The target is a PTS EIIA type-2 domain-containing protein from a Planctomycetota bacterium.

Target sequence: MNILRHLRPDCIRLELETSAGDPPEDETDAQRAKREAAVKETLLEEFAELLSRSGAIANPSKFCRDLINRERKATTGIAPGIAIPHVRSMQVRTFIMGLGRAAPPGLPFASLDGEPTRLFLLLASPPYEDRIYLQVYREFANLIKDEAAMDGLMAASNPQDVFQVLRGHFR

Starting nanobody, numbered sequentially along the chain: QVQLVESGGGLVQAGGSLRLSCAASGFTISPADSYWYRQAPGKEREWVAAILVIFFEDEYADSVKGRFTISRDNAKNTVYLQMNSLKPEDTAVYYCYVGDSKEYWGQGTQVTVSA

Structure prediction before any mutation:
Amino acid sequence: MNILRHLRPDCIRLELETSAGDPPEDETDAQRAKREAAVKETLLEEFAELLSRSGAIANPSKFCRDLINRERKATTGIAPGIAIPHVRSMQVRTFIMGLGRAAPPGLPFASLDGEPTRLFLLLASPPYEDRIYLQVYREFANLIKDEAAMDGLMAASNPQDVFQVLRGHFR
Amino acid sequence: QVQLVESGGGLVQAGGSLRLSCAASGFTISPADSYWYRQAPGKEREWVAAILVIFFEDEYADSVKGRFTISRDNAKNTVYLQMNSLKPEDTAVYYCYVGDSKEYWGQGTQVTVSA
Repeated sequence: MNILRHLRPDCIRLELETSAGDPPEDETDAQRAKREAAVKETLLEEFAELLSRSGAIANPSKFCRDLINRERKATTGIAPGIAIPHVRSMQVRTFIMGLGRAAPPGLPFASLDGEPTRLFLLLASPPYEDRIYLQVYREFANLIKDEAAMDGLMAASNPQDVFQVLRGHFR
Repeated sequence: QVQLVESGGGLVQAGGSLRLSCAASGFTISPADSYWYRQAPGKEREWVAAILVIFFEDEYADSVKGRFTISRDNAKNTVYLQMNSLKPEDTAVYYCYVGDSKEYWGQGTQVTVSA
């Protein structure tokens, strides 16, 4: 259960505040791509704010830029319906894990499968914590393959439910 | 049979370069993570570099960052480690590991960096 110690209850939001918005009438493909990119950037700003609730982030504005810049290099929206927004940043004092969940059908996140994303597993690391970073990566790769755990996270009603699901997976 | 075979090691002077190869057989490397580890005599095996597929990232140990580059060629089913600006402390047996399969380590390839 090593990575579970990094999950912060204050960094769990089962009803994300970011909205997909309403598409304009007669929206073109280019207009939709622009609107969806703006929604994704707003969502990343929400994730930075959520992770900043940990108290372990020195400068929230610089951290937010670092998170957005990491996501711009390559989407962390992996199929199906899951993203793992993550960053290594000088602003992060200790490893932080968080969780966000969107209402059905999810939010645009430029995911690899082209579908909306509902579950967001958030990771922030100091830049020099290689051993912990690789351990967390391996454990997340195994977690996303655990169908019962993913179903449990989708069904969770409160942060305690999230911890219970993860304790069951990592046991 | 799953098999990983490392090659490309040898003796090189400090400041030199080597390119290590890790050929995989019995499975396709493209969906899996790729790692390089090394072990110097009398020391614990340590991580050197990784391709993290889910994160879409290449990662390096601090001691090799900027000098070593991990890569792969999916058509040849092979993982590489380009090692530049080699130092005597890089002397070790280098091992590759691909995927999450149990403890499939090759025999390794020796890299020796002379002063």

All structures and binding changes described here were computed, not measured.

## Trial 1: A hydroxyl at position 55

The first replacement was F55->Y, in the binder's CDR2 loop. The phenylalanine nestled among target residues I84, H86, L123, Y133 and Y137, while its backbone hydrogen-bonded to target R70.

As far as binding the target went, F55->Y was predicted to be highly detrimental. No reliable bound arrangement emerged, and the starting design remained the baseline. Tyrosine adds only a hydroxyl, so this largely hydrophobic pocket may have lacked the room or a partner for a polar tip.

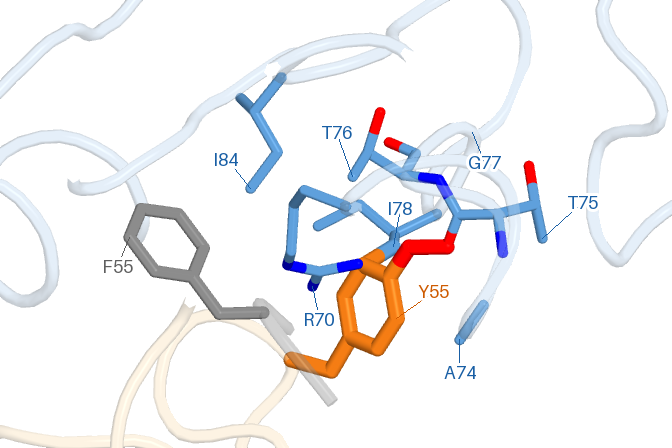
F55->Y, with the old side chain in gray, the new one in orange and target residues including R70, I78 and I84 in blue. Only one of the repeated predictions is pictured each time, with dashes for its possible hydrogen bonds; the text goes by what most predictions agree on, which may be fewer bonds.

## Trial 2: Charges in CDR1 and CDR2

Next came Y35->K + E57->Y. In CDR1, Y35 only grazed target Y137 and R138. In CDR2, E57 lay against target R70, forming a salt bridge with it and hydrogen bonds to target H86 and Y133.

Adding this pair to the binder was expected to make binding much weaker, and it was dropped. The binder could not be placed with confidence. Losing the glutamate's polar network was a plausible cause, but so was putting lysine near the target's positive R138.

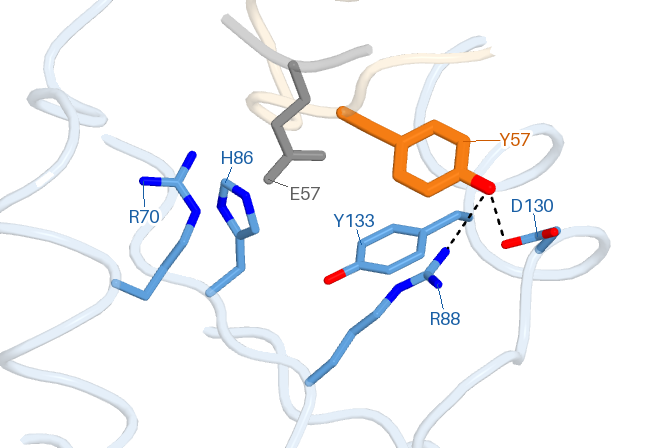
E57->Y beside target R70, H86, R88, D130 and Y133.

## Trial 3: Either side of F55

I54->L + F56->R changed two CDR2 residues. I54 rested on target I84, Y137 and A141, with a backbone hydrogen bond to Y137. F56 merely brushed target R70 and A74.

With these replacements, predicted affinity for the target increased, and the variant became the baseline. L54 kept the isoleucine's contacts and also reached target F140 and I144. R56 settled against target A74 and L112 and hydrogen-bonded to the backbone of T75. Elsewhere, binder E57 stopped packing against target R70, and binder D100 lost its salt bridge to target K145.

Leucine's shape may have suited the hydrophobic patch better, while arginine offered a long stem for packing and a tip for hydrogen bonding. Either or both could have produced the gain.

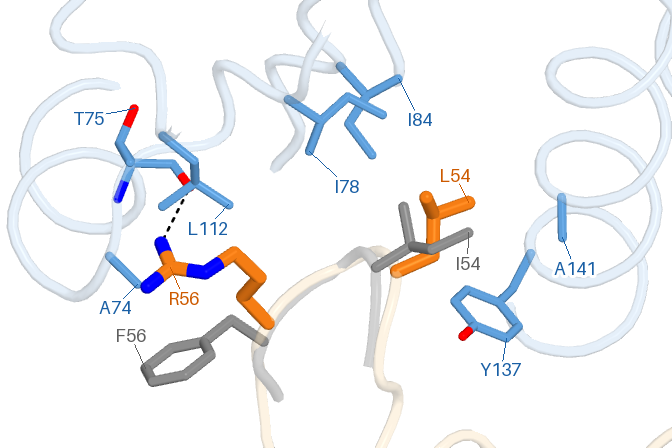
I54->L + F56->R among target residues including A74, T75, I84, L112 and Y137.

## Trial 4: Methionine and isoleucine

This trial combined Y35->M + V53->I. In the new baseline, binder Y35 sat at the fringe of target L134 and Y137, and V53 in CDR2 hydrogen-bonded to Y137 through its backbone.

For modelled binding, the pair was about neutral, so the baseline stood. M35 made only glancing contact with target L134 and R138, I53 kept the backbone bond, and binder Y37 gained a hydrogen bond to R138. Probably neither replaced side chain had been contributing much.

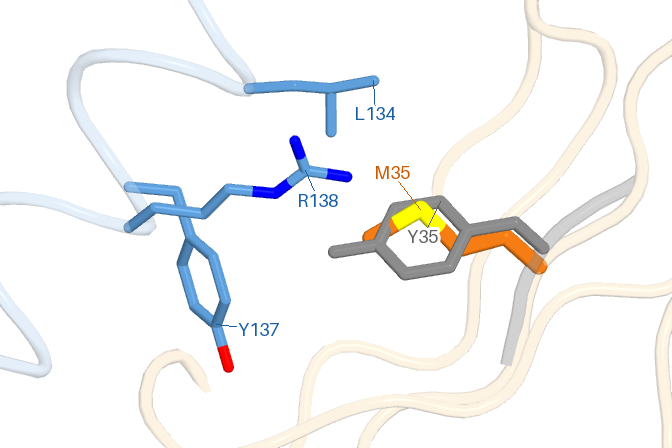
Y35->M near target L134, Y137 and R138.

## Trial 5: A longer acid and an isomer

D33->E + L54->I lengthened a CDR1 acid and restored the original residue at 54. D33 touched and hydrogen-bonded to target Y137. L54 covered target I84, Y137, F140, A141 and I144.

Making both replacements was predicted to weaken binding, and neither was kept. E33 preserved the aspartate's contacts, whereas I54 retained its backbone bond but no longer reached target I84 or F140. That hinted at a better fit for leucine, although the longer acid could have carried its own cost.

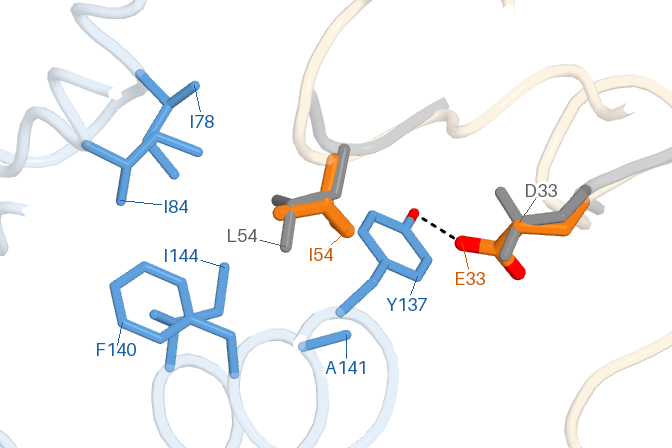
D33->E + L54->I with target residues including I84, Y137, F140 and I144.

## Trial 6: A side chain at position 99

G99->E placed an acid in CDR3, where the glycine had made no consistent contact with the target.

With G99->E, computed affinity went up, and the replacement joined L54 and R56 in the baseline. The new glutamate formed a salt bridge with R138 on a target helix. Since nothing else was replaced, the gain belonged to this position, most likely through that pairing of opposite charges.

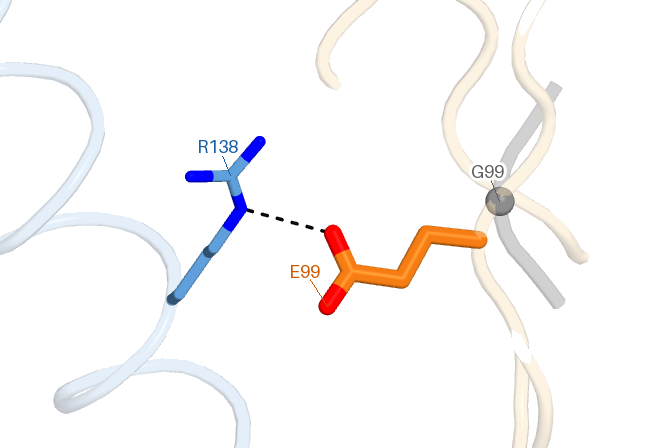
G99->E and target R138.

## Trial 7: Asparagine and serine

D33->N + L54->S came next. Binder D33 still engaged target Y137. Binder L54 now lay across target I78, I84, Y137, F140 and A141, with its backbone bonded to Y137.

Where binding was concerned, the prediction was strongly unfavorable, and the pair was discarded. No convincing complex formed. Serine probably left the hydrophobic patch poorly covered, and neutralizing the aspartate may also have weakened its hydrogen bond.

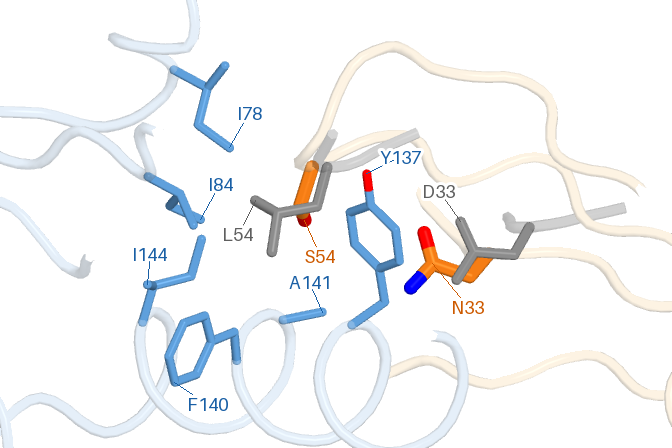
D33->N + L54->S beside target residues including I78, I84, Y137 and F140.

## Trial 8: Tyrosine alone at 57

E57->Y returned, this time by itself. The glutamate held a salt bridge to target R70 and hydrogen bonds to target H86 and Y133.

Adding E57->Y was expected to loosen binding greatly, so glutamate stayed. The tyrosine leaned on R70 but made none of those polar bonds. Binder F55 also lost touch with target L123 and F140, and binder R56 with target A74. A bulky neutral ring apparently could not stand in for the carboxylate, and it seemed to unseat its neighbors too.

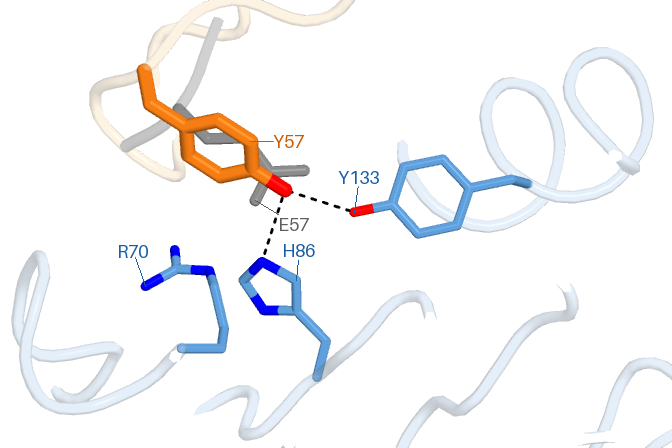
E57->Y with target R70, H86 and Y133.

## Trial 9: A branched chain at 55

F55->I exchanged one hydrophobic residue for another. In this baseline, the ring contacted target I84, H86, L123, Y133, Y137 and F140, and the backbone bonded to target R70.

After F55->I, predicted affinity fell steeply, and the baseline was unchanged. Of those partners, isoleucine retained only H86 and Y137. Binder R56 slipped off target A74, though binder Y35 gained packing against target R138. Hydrophobicity alone seemed insufficient, as filling the pocket probably took the ring's reach and flat shape.

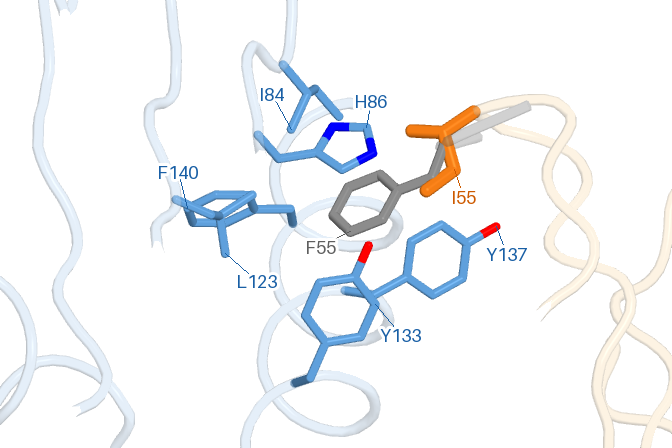
F55->I amid target I84, H86, L123, Y133, Y137 and F140.

## Trial 10: Small residues in CDR1

P31->G + S34->A altered two CDR1 residues, neither of which had lasting contact with the target.

As far as predicted binding went, the pair was essentially neutral and was not carried forward. The new residues did not engage the target either, suggesting that these positions had some latitude, at least for small side chains.

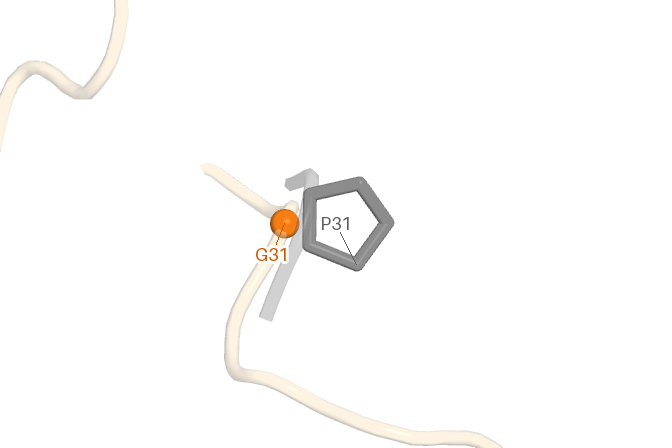
P31->G, with no target residue close enough to be drawn.

## Trial 11: Glutamine and histidine

L52->Q + R56->H returned to CDR2. L52 pressed against target L134 and Y137. R56 lay along target A74 and L112 and bonded to the T75 backbone.

Introducing the pair was predicted to make binding far weaker, and it was rejected. There was no trustworthy complex to inspect. Glutamine may have put a polar amide on a greasy surface, and histidine may have been too short to reproduce arginine's contacts.

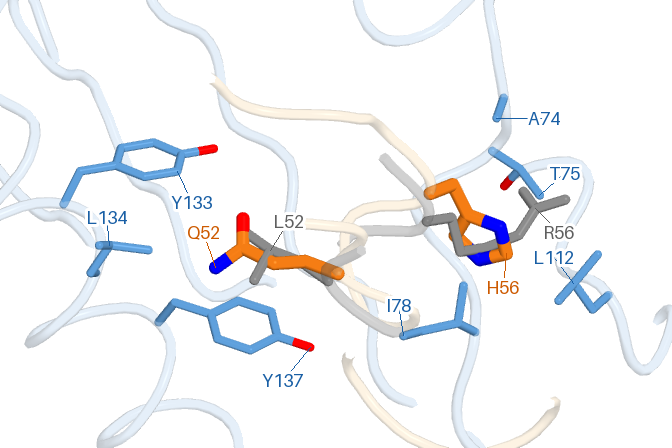
L52->Q + R56->H near target residues including A74, T75, L112, L134 and Y137.

## Trial 12: Two aromatic positions

F55->V + Y97->Q replaced the binder's ring in the pocket around target H86 and Y137, along with a CDR3 tyrosine that just skimmed target R138.

With both in place, modelled affinity dropped sharply, and the baseline held. V55 kept the backbone bond to target R70 but packed only against H86 and Y137, while binder R56 lost target A74. There were new contacts as well: binder Q97 and Y35 hydrogen-bonded to R138, Y35 also rested against it, and binder E57 packed against H86. These apparently could not offset an underfilled pocket, although Q97's own effect was not isolated.

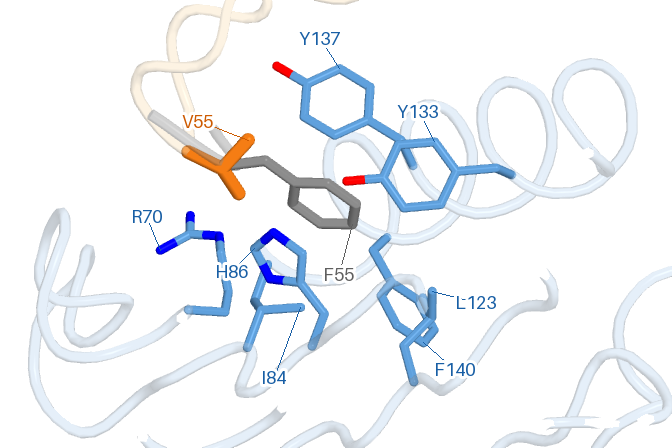
F55->V among target residues including R70, H86, L123, Y137 and F140.

## Trial 13: The CDR2 glutamates

E57->N + E59->S made two acids shorter and neutral. E57 bonded to target R70, H86 and Y133. E59 formed a salt bridge with target R88 and rested on Y133.

For binding, this combination was computed to be very harmful, and both glutamates were retained. The binder found no dependable position on the target. The likely cost was the loss of charge pairing with the target's arginines, though each replacement's share remained unknown.

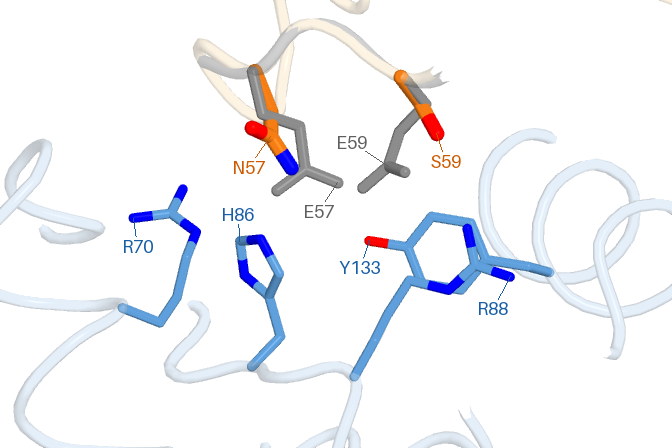
E57->N + E59->S, laid onto the earlier design's pose, with target R70, H86, R88 and Y133.

## Trial 14: Threonine and alanine

F55->T + R56->A shortened adjacent binder side chains. F55 filled the pocket lined by target I84, L123 and nearby aromatics, and R56 reached target A74, T75 and L112.

Adding the pair was expected to weaken binding severely, so it was set aside. The bound arrangement was left uncertain. Both new residues were probably too small to supply the packing of those they replaced.

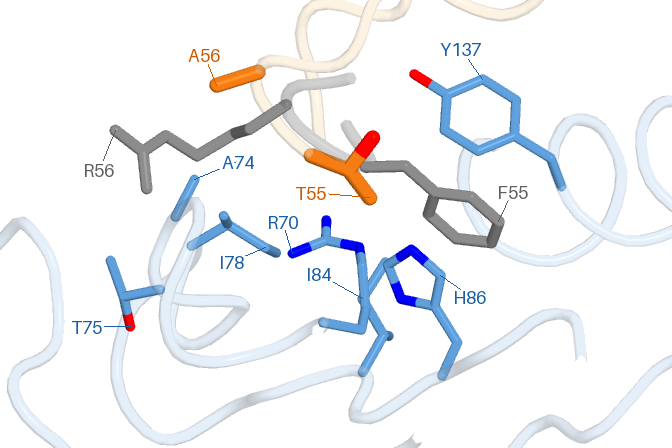
F55->T + R56->A beside target residues including A74, T75, I84, H86 and Y137.

## Trial 15: Threonine at 52

L52->T changed only the binder leucine that sat against L134 and Y137 on the target's helix.

With L52->T, predicted affinity decreased greatly, and leucine stayed. No clear binding mode emerged. Threonine is shorter and more polar, so it probably covered that surface poorly. This also made the earlier glutamine at 52 a plausible contributor to the loss in trial 11.

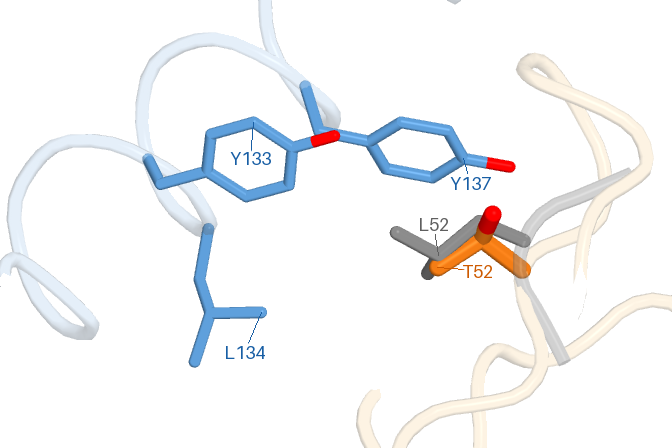
L52->T next to target Y133, L134 and Y137.

## Trial 16: Acids in CDR1 and CDR3

D33->K + E99->N reversed one binder charge and removed another. D33 hydrogen-bonded to target Y137, and E99 paired with target R138.

In terms of binding, the two were predicted to be strongly detrimental and were not adopted. The complex could not be modelled reliably. Asparagine cannot form the salt bridge, and lysine may have been unwelcome near a positive part of the target, but the trial could not separate these effects.

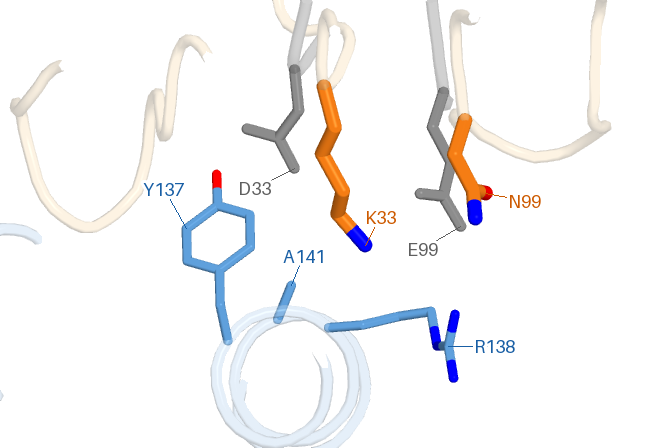
D33->K + E99->N with target Y137, R138 and A141.

## Trial 17: An amide at 55

F55->Q put a flexible, polar side chain in place of the ring contacting target I84, H86, L123, Y133, Y137 and F140.

Adding F55->Q was expected to leave binding much weaker, and the baseline stood. No credible docked structure resulted. Like the other replacements here, glutamine probably failed to match a pocket suited to a flat, nonpolar ring.

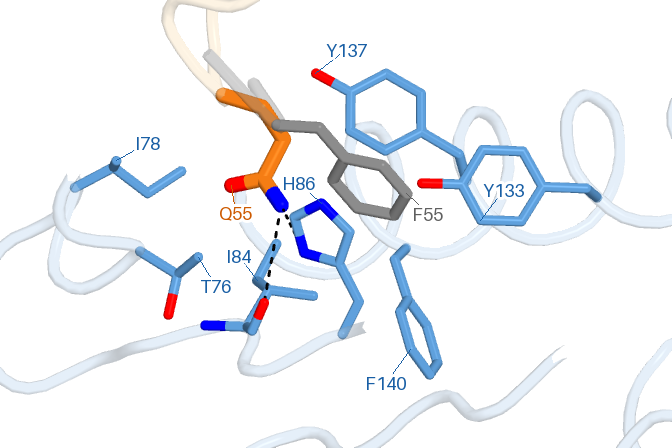
F55->Q among target residues including I84, H86, Y133, Y137 and F140.

## What this target wants

The best design carried I54->L + F56->R + G99->E. It had a confidently modelled interface and was predicted to bind far better than the starting nanobody.

Final sequence: QVQLVESGGGLVQAGGSLRLSCAASGFTISPADSYWYRQAPGKEREWVAAILVLFREDEYADSVKGRFTISRDNAKNTVYLQMNSLKPEDTAVYYCYVEDSKEYWGQGTQVTVSA

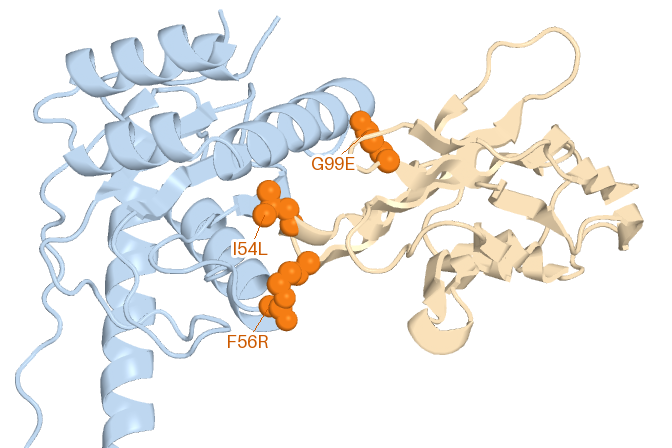
The final complex, with the target in pale blue, the binder in pale orange and the side chains from I54->L + F56->R + G99->E as orange spheres.

The predictions favored an interface carried by CDR2, with a closely fitted hydrophobic center. Binder position 55 wanted phenylalanine, since tyrosine, isoleucine and glutamine each sharply reduced predicted binding. Leucine suited position 52, against target L134 and Y137. Leucine at 54 and arginine at 56 were favored as a pair, the former covering the patch around target I84 and F140 and the latter reaching the target's T75 backbone.

Around that center, the predictions favored acids facing the target's arginines: binder E57 with R70, E59 with R88 and E99 with R138. Single replacements supported E57 and E99. The case for E59, and for binder D33 beside target Y137, rested on paired ones. In the binder's framework, W47 lay against target D130 and L134, Y37 bonded to target R138, and D62 sat near the like charge of D130, but none was varied.

Binder positions 31, 34, 35 and 53 tolerated mild replacements without predicted benefit. The changes to avoid, by these predictions, were shrinking the hydrophobic center, making it polar, and neutralizing or reversing the acids around it.